# Meeting an Acidic Corner: Antibody Changes Against a DUF960 Domain Protein

The residue to watch on this target is a glutamate. It sits in a loop with a second glutamate right beside it, while the neighbouring strands are rich in lysine and arginine. A binder here has to answer both charges at close quarters.

The target is a DUF960 domain-containing protein: MINTDMYITKGIQEHFSVPVQQVLWNIVMQREREAKKQGIKPDYLSVFHIRDTENKDEACIKLLQEEPPYSYKYRIKTKETFKKRKVYVIREDRNDIGSSYFVMLLPEEY

The binder is an antibody Fv, a VH paired with a VL, and it starts as: VH: QVQLVESGAEVKKPGSSVKVSCKASGGTIKYVEISWVRQAPGRGLEWMGRFKSYRGKTNYAQNFPGRVTITADKSTSTVYMELRSLTSDDTAVYYCARDGDLGIFAVWGQGTMVTVSS VL: AIRMTQSPSTLSASVGDRVTITCRASQTIEEFLAWYQQKPGKAPKLLIYDMDDLQSGVPSRFSGSGSGTEFTLTISSLQPDDFATYYCQQYKRRPPPTFGQGTRLEIK

Folding the sequences together gives this model.
């Protein structure tokens, strides 16, 4: 059975809570599943923009991909504050063993 | 912090080609996207194309049909832009820029002046 | 491609003035707009991205606003260091990115 591995950098571990990391992972995996049903392979790079909204206990998460173009906004309830944050997720395909792994990282680590 | 250093100024004759280099340091080329943007004297900025280090993919502006080739040498962390069939209208400063956040250019090379004259 | 039109082409102002530069897109670009400052002989410098987000190290007197097709860059109190040419740039996810023609801000 082939599994998809998910990794984070030290920068992600130090700056983002596990609940936020899990939300971002869920968004990536949902995009992968939905694209597969449409016969689309998502871009290897996912760019997340995370910011507080004008509403109390709410954050906006934008997922951006370039090739093919994709943009979607998510609103989540959270007591955490983000000001303005960016997170990258990279998919690496290992075609030789039929698996992929994903790395969540800060833009400065890219 | 990624830094971009370009090759030196060039003077070329019409009909020839020029190849400008852009060396990246302070980061890994594996995940770096580099765009080329030019600026004719007294004119605005014009995007020419880009190179994505993931799988070596390129995209080109349509107003340079068949004239631009962007390549990279991973061993030296250098991206090259070659412009062929030069005319005097190609006299410009050629910038490389790191293409972050899908088209935002936060880091630029110092620019390479290319002068095309007979 | 999405055309970006800036106005005015040239703007004369004095230190301390409040200055506004406008950028209009030929079709909606949502918030995918950046502003750059360029001084003679230098590469452009990113000031603002995503319409209203300041790049690190940019003074708070710079601000951006707008929506959809019309965007503004505002300098609340002009300083000597701010005399330069300013460019807007769209990066809606359909390449190519395109730039406005520039606005030259000069001392009165």
């Amino acid at each position: 059975m082939i599994n998809t591995d998910m990794y984070i950098t030290k920068g992600i571990q130090e700056h983002f809570s596990v609940p936020v990391q899990q939300v971002l992972w869920n968004i990536v995996m949902q995009r992968e599943r939905e694209a597969k049903k449409q016969g689309i392979k998502p871009d290897y790079l996912s760019v997340f923009h995370i910011r507080d909204t004008e509403n109390k206990d709410e954050a906006c998460i934008k997922l951006l991909q370039e090739e093919p173009p994709y943009s979607y906004k998510y609103r989540i309830k959270t007591k955490e504050t983000f000001k303005k944050r960016k997170v990258y997720v990279i998919r690496e395909d290992r075609n030789d063993i039929g698996s992929s792994y994903f790395v969540m990282l800060l833009p400065e680590e890219y | 912090q990624v830094q971009l250093v370009e090759s030196g100024a060039e003077v070329k004759k019409p009909g020839s080609s020029v190849k400008v280099s852009c060396k990246a340091s302070g980061g890994t080329i594996k995940y770096v996207e580099i765009s080329w943007v030019r600026q004719a004297p007294g004119r605005g900025l014009e995007w020419m194309g880009r190179f994505k280090s993931y799988r070596g993919k390129t995209n080109y502006a349509q107003n340079f049909p068949g004239r631009v080739t962007i390549t990279a040498d991973k061993s030296t962390s250098t991206v090259y832009m070659e412009l062929r069939s030069l005319t005097s209208d190609d006299t410009a400063v050629y910038y490389c820029a790191r293409d972050g956040d899908l088209g935002i250019f936060a880091v630029w090379g110092q620019g390479t002046m290319v002068t095309v004259s007979s | 491609a999405i055309r970006m039109t800036q106005s005015p082409s040239t703007l004369s102002a004095s230190v301390g003035d409040r200055v506004t530069i406008t950028c209009r897109a030929s079709q909606t670009i949502e918030e995918f707009l950046a502003w750059y400052q360029q001084k003679p002989g230098k590469a452009p410098k990113l000031l603002i991205y995503d319409m209203d987000d300041l790049q690190s190290g940019v003074p708070s007197r710079f601000s951006g606003s707008g929506s959809g097709t019309e965007f503004t860059l505002t300098i609340s109190s002009l300083q000597p260091d701010d005399f330069a040419t300013y460019y807007c740039q769209q990066y809606k996810r359909r390449p190519p990115p395109t730039f406005g023609q520039g606005t030259r801000l000069e001392i009165k």

Numbers run sequentially along each chain. Nothing here was measured in a laboratory: the structures and the binding outcomes are all computed predictions.

The glutamates are target Glu66 and Glu67. In the starting model, VH Arg50 and Lys52 form salt bridges with both. VH Leu102 lies against target Val47 and Leu64, and VL Glu31 and Asp53 pair with target Lys62 and Lys84. Each step below changes the working design, the best version so far, and is compared with it.

## Step 1: proline in place of VH Asp101

Asp101, in CDR-H3, contacts target Lys86 and forms a salt bridge with it. Proline has no charge to offer.

The changed binder is predicted to bind about as well, so the working design stays as it is. The pose shifts, and Pro101 now rests against target Leu45, Tyr88 and Tyr110. These nonpolar contacts may make up for the lost salt bridge.

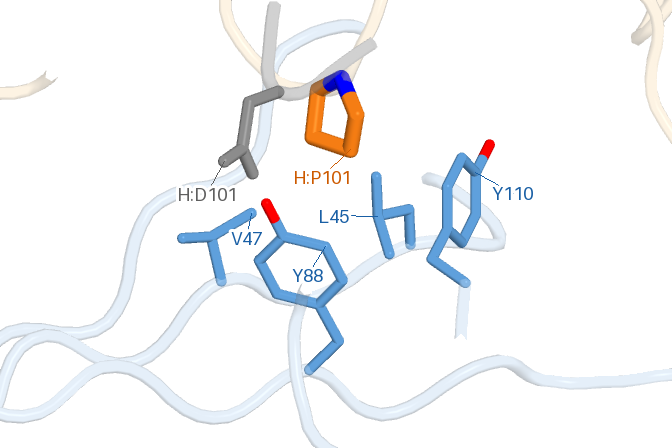
Proline (orange) in place of VH Asp101 (gray), with the old binder laid onto the new pose and target Leu45, Val47, Tyr88 and Tyr110 in blue. Throughout, dashed lines are the polar contacts of just the one model drawn; the text follows the consensus of the predictions, so the two can differ.

## Step 2: asparagine in place of VH Lys52, aspartate in place of VL Arg93

Lys52, in CDR-H2, touches target Tyr44 and bridges to Glu66 and Glu67. VL Arg93, in CDR-L3, has no steady contact with the target.

No real difference is predicted in binding, and the pair is not carried forward. Asn52 hydrogen-bonds to Tyr44, while Asp93 still finds no steady partner. The new hydrogen bond may partly cover for the two lost salt bridges.

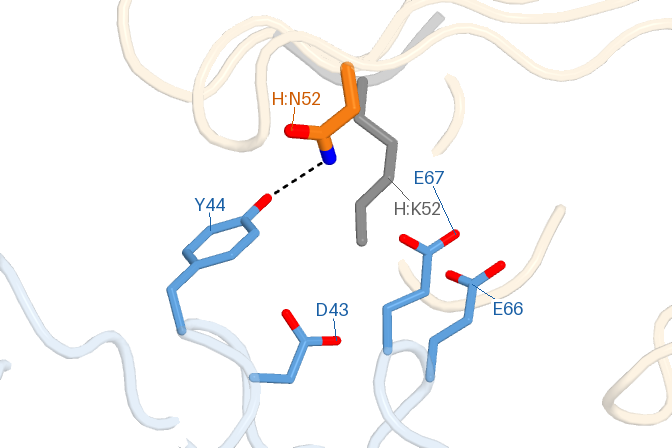
Asparagine in place of VH Lys52, with target Asp43, Tyr44, Glu66 and Glu67.

## Step 3: asparagine in place of VH Arg50, glutamine in place of VL Arg93

Arg50, also in CDR-H2, forms salt bridges with Glu66 and Glu67. VL Arg93 is again the idle partner.

This version is predicted to bind about equally well, and the working design stands. Asn50 keeps a hydrogen bond to Glu66, and Gln93 makes no steady contact. With Lys52 still in place beside the glutamates, the loss of one positive charge may be tolerable.

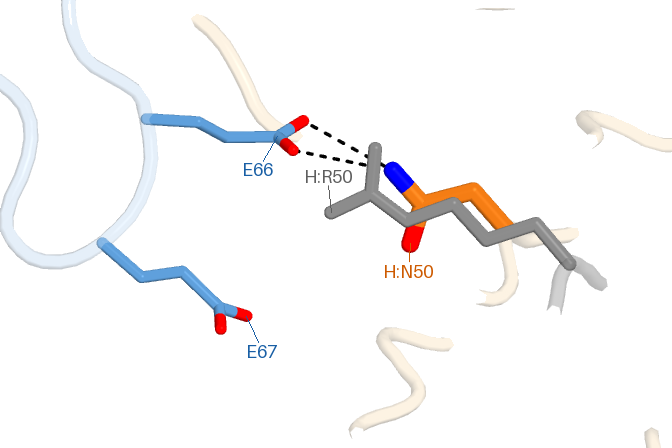
Asparagine in place of VH Arg50, with target Glu66 and Glu67.

## Step 4: lysine in place of VH Arg50, asparagine in place of VH Leu102

Lysine keeps the positive charge at position 50. Leu102, in CDR-H3, lies against target Val47, Leu64 and Glu66, and asparagine would put a polar group there.

The pair is predicted to bind worse and is dropped. The model gives no dependable placement for either new side chain, so the contacts cannot explain the result. Asparagine's polarity is a poor match for Val47 and Leu64, which may matter, but the two changes were not separated.

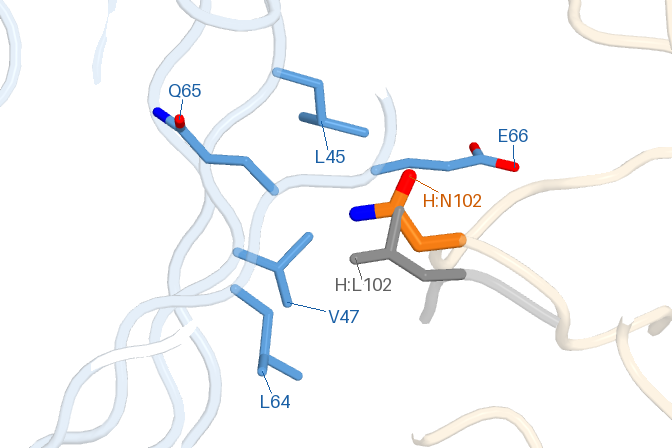
Asparagine in place of VH Leu102, with target Leu45, Val47, Leu64, Gln65 and Glu66.

## Step 5: lysine in place of VH Arg55

Arg55, in CDR-H2, forms a salt bridge with target Asp93. Lysine has the same charge on a different side chain.

Predicted binding is essentially unchanged, and arginine stays. Lys55 makes only slight contact with Asp93. The original salt bridge may therefore have been adding little.

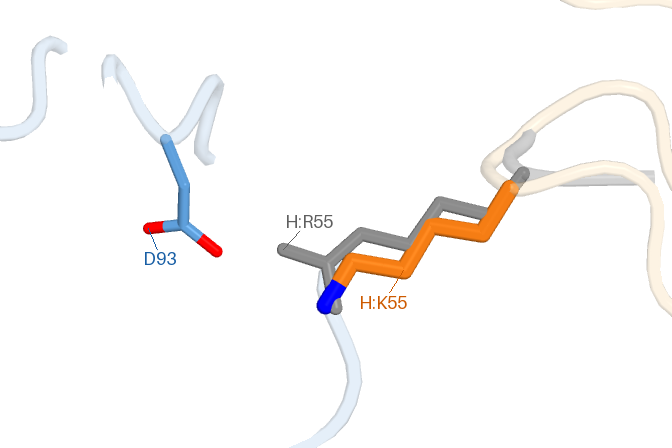
Lysine in place of VH Arg55, with target Asp93.

## Step 6: threonine in place of VH Leu102, tyrosine in place of VL Arg94

Leu102 still covers Val47, Leu64 and Glu66. VL Arg94, in CDR-L3, has no steady target contact at this stage.

The double change is predicted to bind worse, so neither part is kept. Neither new side chain is placed reliably, which leaves the cause open. Threonine is smaller and more polar than leucine and may fill the space beside Val47 and Leu64 less well.

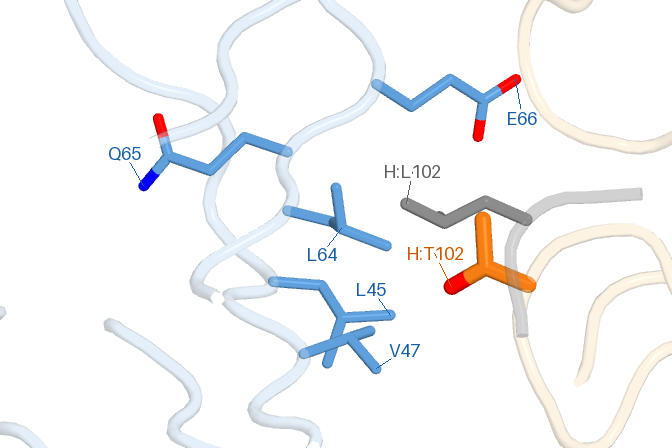
Threonine in place of VH Leu102, with target Leu45, Val47, Leu64, Gln65 and Glu66.

## Step 7: proline in place of VH Asp101, isoleucine in place of VL Pro95

The proline from step 1 returns, again removing the salt bridge with Lys86. Its new companion replaces VL Pro95, a CDR-L3 residue that only grazes Glu66.

Once more the prediction is a near tie, and the working design is unchanged. Pro101 again settles against Leu45, Tyr88 and Tyr110 in a shifted pose, and Ile95 has no steady contact. As before, nonpolar contact may be standing in for the lost charge pair.

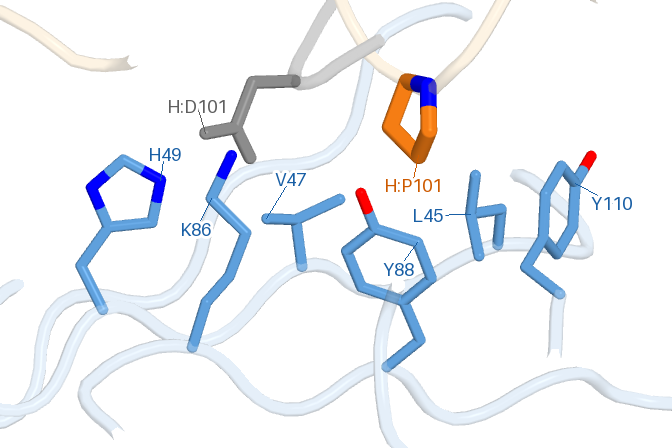
Proline in place of VH Asp101, with target Leu45, Val47, His49, Lys86, Tyr88 and Tyr110.

## Step 8: serine in place of VH Leu102, serine in place of VL Arg93

Leu102 gives up its contacts with Val47, Leu64 and Glu66 for a small polar side chain. VL Arg93 has no steady contact to lose.

This pair is predicted to bind about as well as the working design, which remains in place. Ser102 hydrogen-bonds to Glu66, the pose shifts, and VH Ile29 now meets target Ile90. Those gains may offset the missing leucine.

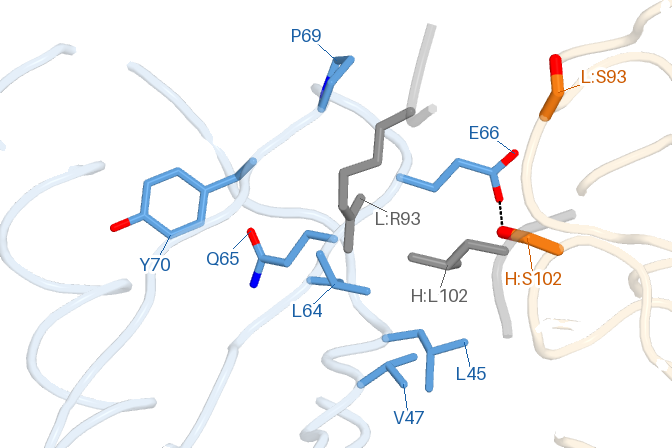
Serine in place of VH Leu102 and of VL Arg93, with target Leu45, Val47, Leu64, Gln65, Glu66, Pro69 and Tyr70.

## Step 9: tyrosine in place of VH Arg55

Position 55 is back, with its salt bridge to Asp93. This time the charge goes and an aromatic ring with a hydroxyl comes in.

The tyrosine version is predicted to bind better and becomes the working design. Tyr55 hydrogen-bonds to target Asp43 and to the backbone of Tyr44, and lies against Tyr44 and Glu67. A side chain both aromatic and polar probably suits this mixed patch, even though VL Asp53 loses its contact with Lys84.

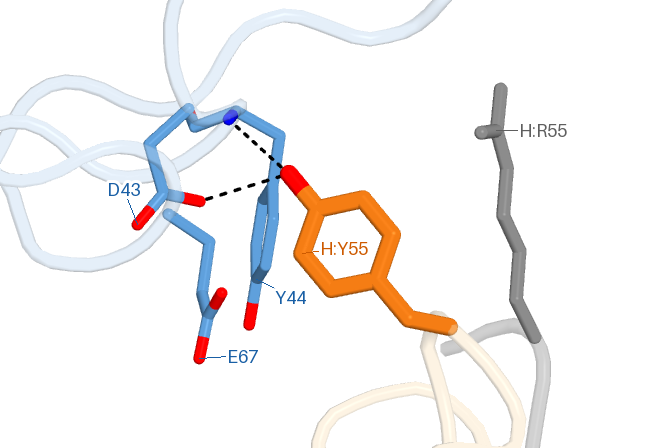
Tyrosine in place of VH Arg55, with the old binder laid onto the new pose and target Asp43, Tyr44 and Glu67.

## Step 10: glycine in place of VH Tyr31, asparagine in place of VL Asp50

Tyr31, in CDR-H1, touches target Tyr44, Ile90 and Tyr110 and hydrogen-bonds to Glu92. VL Asp50, in CDR-L2, forms a salt bridge with Lys86, and its backbone hydrogen-bonds to Arg51.

Together these changes are predicted to bind worse, and both are set aside. Gly31 has no steady contact; Asn50 hydrogen-bonds to His49 and touches Lys62. Losing a whole aromatic side chain is a plausible cause, but the pair leaves it unproven.

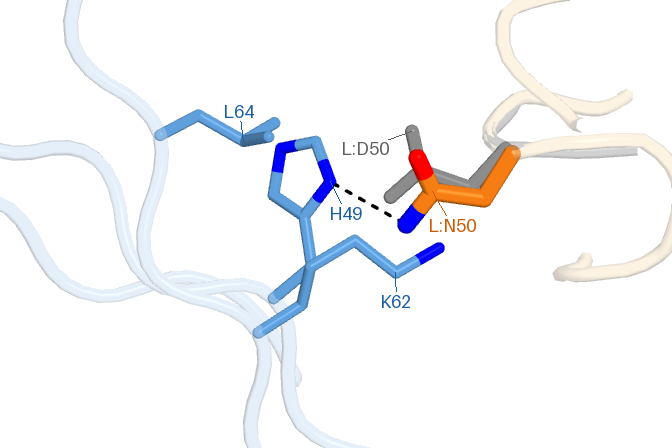
Asparagine in place of VL Asp50, with the old binder laid onto the new pose and target His49, Lys62 and Leu64.

## Step 11: lysine in place of VH Glu33, tryptophan in place of VH Ile104

Glu33, in CDR-H1, sits close to target Glu66, negative facing negative. Ile104, in CDR-H3, has only marginal contact with Lys86.

This pair is predicted to bind better, and both changes enter the working design. Lys33 now forms a salt bridge with Glu66, while Trp104 still makes only marginal contact with Lys86. Turning a repulsion into an attraction is the likelier source of the gain, though tryptophan's share is unknown.

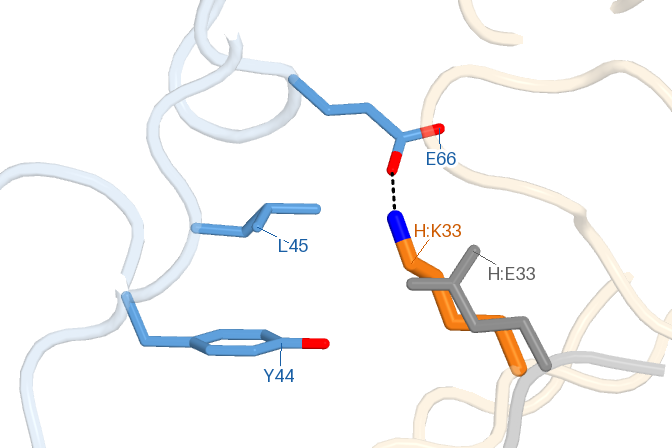
Lysine in place of VH Glu33, with target Tyr44, Leu45 and Glu66.

## Step 12: tyrosine in place of VL Asp50

In the current model, Asp50 forms a salt bridge with Lys86, and its backbone hydrogen-bonds to Lys84. Tyrosine swaps the charge for a ring.

Binding is predicted to hold level, so aspartate stays. Tyr50 lies against target His49 and loses both earlier contacts. The new aromatic contact may roughly balance the lost charge pairing.

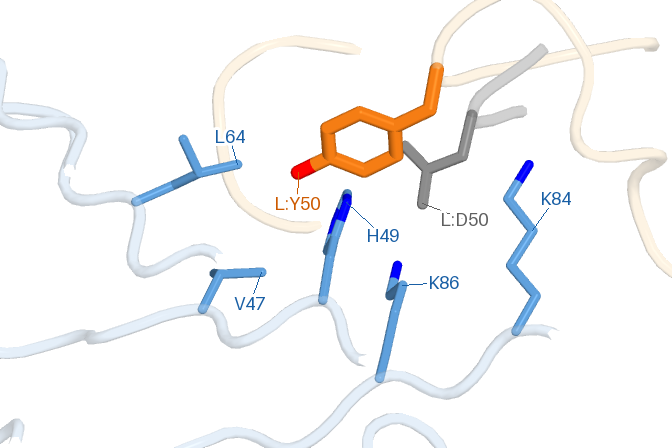
Tyrosine in place of VL Asp50, with target Val47, His49, Leu64, Lys84 and Lys86.

## Step 13: tryptophan in place of VH Tyr55, valine in place of VL Tyr49

Tyr55 holds its hydrogen bonds to Asp43 and the Tyr44 backbone, and rests against Tyr44. VL Tyr49, a framework residue, makes slight contact with Lys86.

The result is predicted to bind worse, and the two tyrosines remain. Trp55 touches Lys41, Pro42, Asp43, Glu67 and Pro68 but loses both hydrogen bonds; Val49 still only brushes Lys86. Greater bulk may not repay the lost polar contacts, although valine could contribute too.

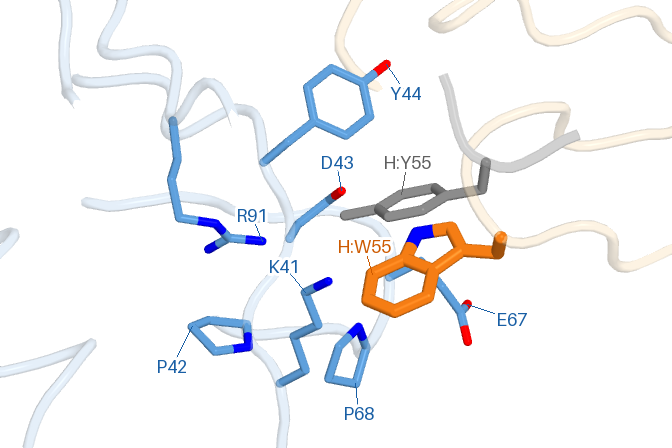
Tryptophan in place of VH Tyr55, with target Lys41, Pro42, Asp43, Tyr44, Glu67, Pro68 and Arg91.

## Step 14: leucine in place of VH Val32, aspartate in place of VL Pro95

Neither Val32, in CDR-H1, nor VL Pro95, in CDR-L3, has a steady target contact in the working design.

The pair is predicted to bind better, and both changes are carried forward. Neither new residue gains a steady contact. Nearby, VL Arg94 picks up a salt bridge with Glu66, while VH Arg50 and Lys52 lose theirs to that residue. The contacts do not settle why the prediction improves, or which change matters.

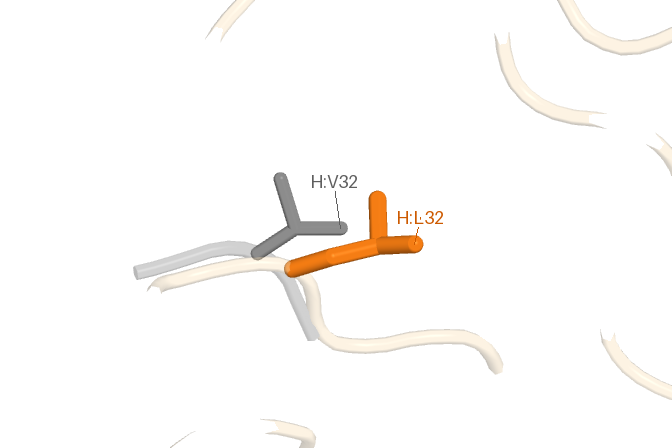
Leucine in place of VH Val32, with no target residue close enough to be drawn.

## Step 15: serine in place of VH Lys52, leucine in place of VL Arg94

Lys52 now bridges to Glu67 alone. Arg94 touches Glu66 and forms a salt bridge with it.

Removing both positive charges is predicted to bind worse, and the working design keeps them. Ser52 has no steady contact, and Leu94 still touches Glu66 but without a charge. Two lost salt bridges at the acidic pair offer a reasonable explanation, with no way to divide the blame.

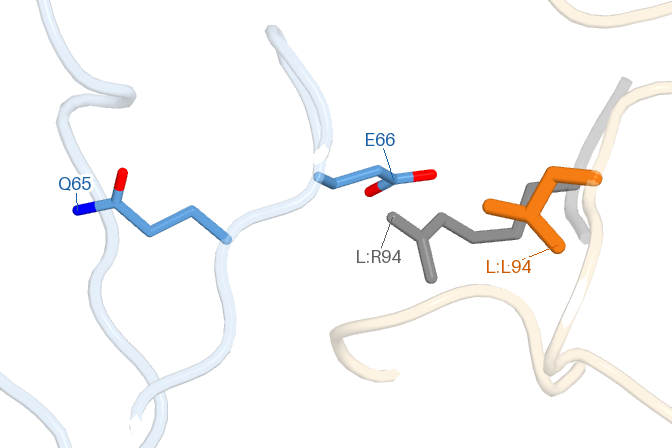
Leucine in place of VL Arg94, with target Gln65 and Glu66.

## Step 16: glutamate in place of VH Asp99

Asp99, in CDR-H3, sits near target Glu66, like charge beside like charge. Glutamate is longer but just as negative.

The change is predicted to bind neither better nor worse, and aspartate stays. Glu99 faces Glu66 with the same unfavourable charge. Since that mismatch persists, a level result is unsurprising.

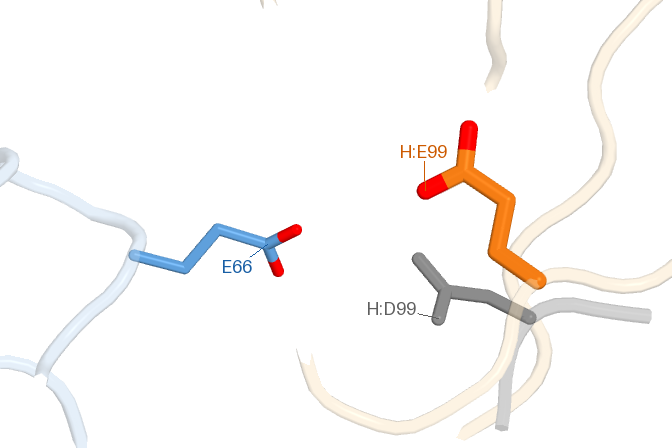
Glutamate in place of VH Asp99, with target Glu66.

## Step 17: asparagine in place of VL Arg94

Here Arg94 changes alone, putting its contact and salt bridge with Glu66 at stake.

The asparagine version is predicted to bind about the same, and arginine is retained. Asn94 has no steady contact, but VH Lys52 regains a salt bridge with Glu66. Another positive charge may be covering for the missing one.

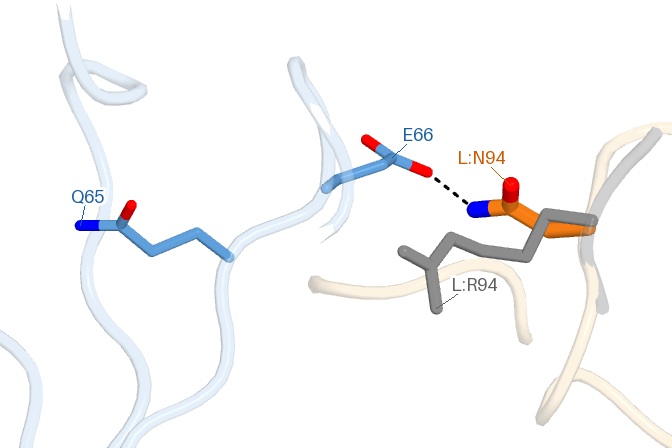
Asparagine in place of VL Arg94, with target Gln65 and Glu66.

## Step 18: glycine in place of VH Arg50, methionine in place of VH Asp101

Arg50 by now makes only slight contact with Glu66. Asp101 has a salt bridge with Lys86, and it touches and hydrogen-bonds to Tyr88.

This pair is predicted to bind worse and is not adopted. Gly50 has no steady contact, while Met101 lies against Leu45, Tyr88 and Tyr110. Methionine cannot replace the salt bridge, which may count here, but the glycine clouds the reading.

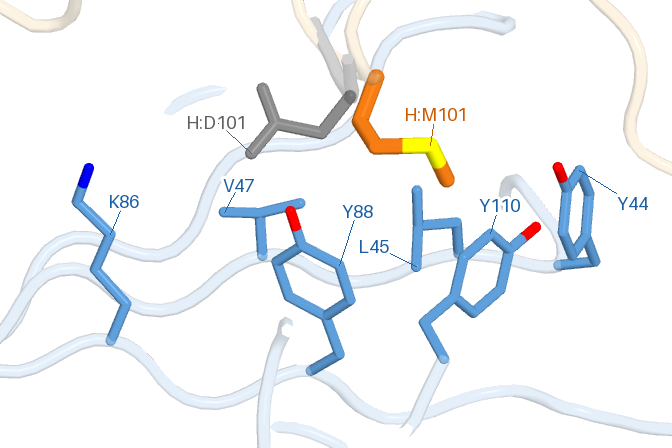
Methionine in place of VH Asp101, with target Tyr44, Leu45, Val47, Lys86, Tyr88 and Tyr110.

## The final design

The best design overall is the one reached at step 14. It carries VH Leu32, Lys33, Tyr55 and Trp104 and VL Asp95, and is predicted to bind far better than the start: VH: QVQLVESGAEVKKPGSSVKVSCKASGGTIKYLKISWVRQAPGRGLEWMGRFKSYYGKTNYAQNFPGRVTITADKSTSTVYMELRSLTSDDTAVYYCARDGDLGWFAVWGQGTMVTVSS VL: AIRMTQSPSTLSASVGDRVTITCRASQTIEEFLAWYQQKPGKAPKLLIYDMDDLQSGVPSRFSGSGSGTEFTLTISSLQPDDFATYYCQQYKRRDPPTFGQGTRLEIK

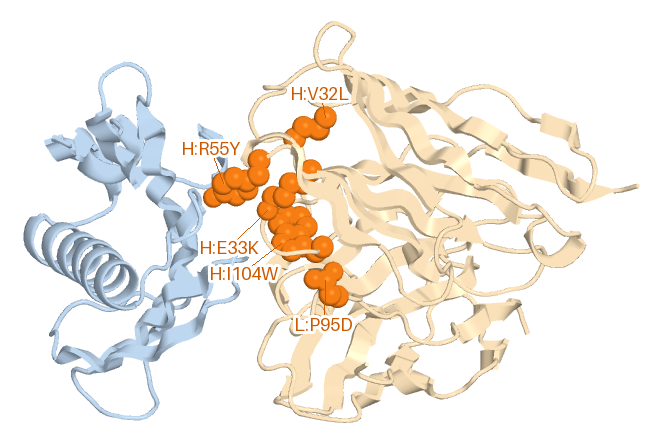
The whole final complex, target pale blue and binder pale orange, with the side chains that differ from the start as orange spheres.

## What this target wants from a binder

The predictions favor positive charge around Glu66 and Glu67. VH Lys33, Lys52 and Lys57 and VL Arg94 supply it in the final model. Single losses at VH 50 or VL 94 look tolerable, but removing Lys52 and Arg94 together does not. VH Asp99 remains an unresolved like-charge neighbour.

VH 55 favors tyrosine, the clearest lesson because that change was made alone: it combines a ring with hydrogen bonding beside Asp43 and Tyr44. Lysine brought no gain over arginine there, and tryptophan looked worse, though in company. An aromatic residue at VH 31 also seems worth keeping, with the same caution.

Near Val47 and Leu64, leucine at VH 102 is the safer choice. Asparagine and threonine appeared in losing pairs, yet serine held level in a shifted pose. At VH 101, aspartate answers Lys86; proline is tolerated, and methionine is doubtful.

On the basic strands, acidic VL residues match Lys62, Lys84 and Lys86: Glu30, Glu31, Asp50, Asp52 and Asp53. Of these only Asp50 was varied, and tyrosine served about equally well. What to avoid, then, is negative charge facing the glutamates, stripping several positive charges at once, and trading a hydrogen-bonding side chain for sheer bulk.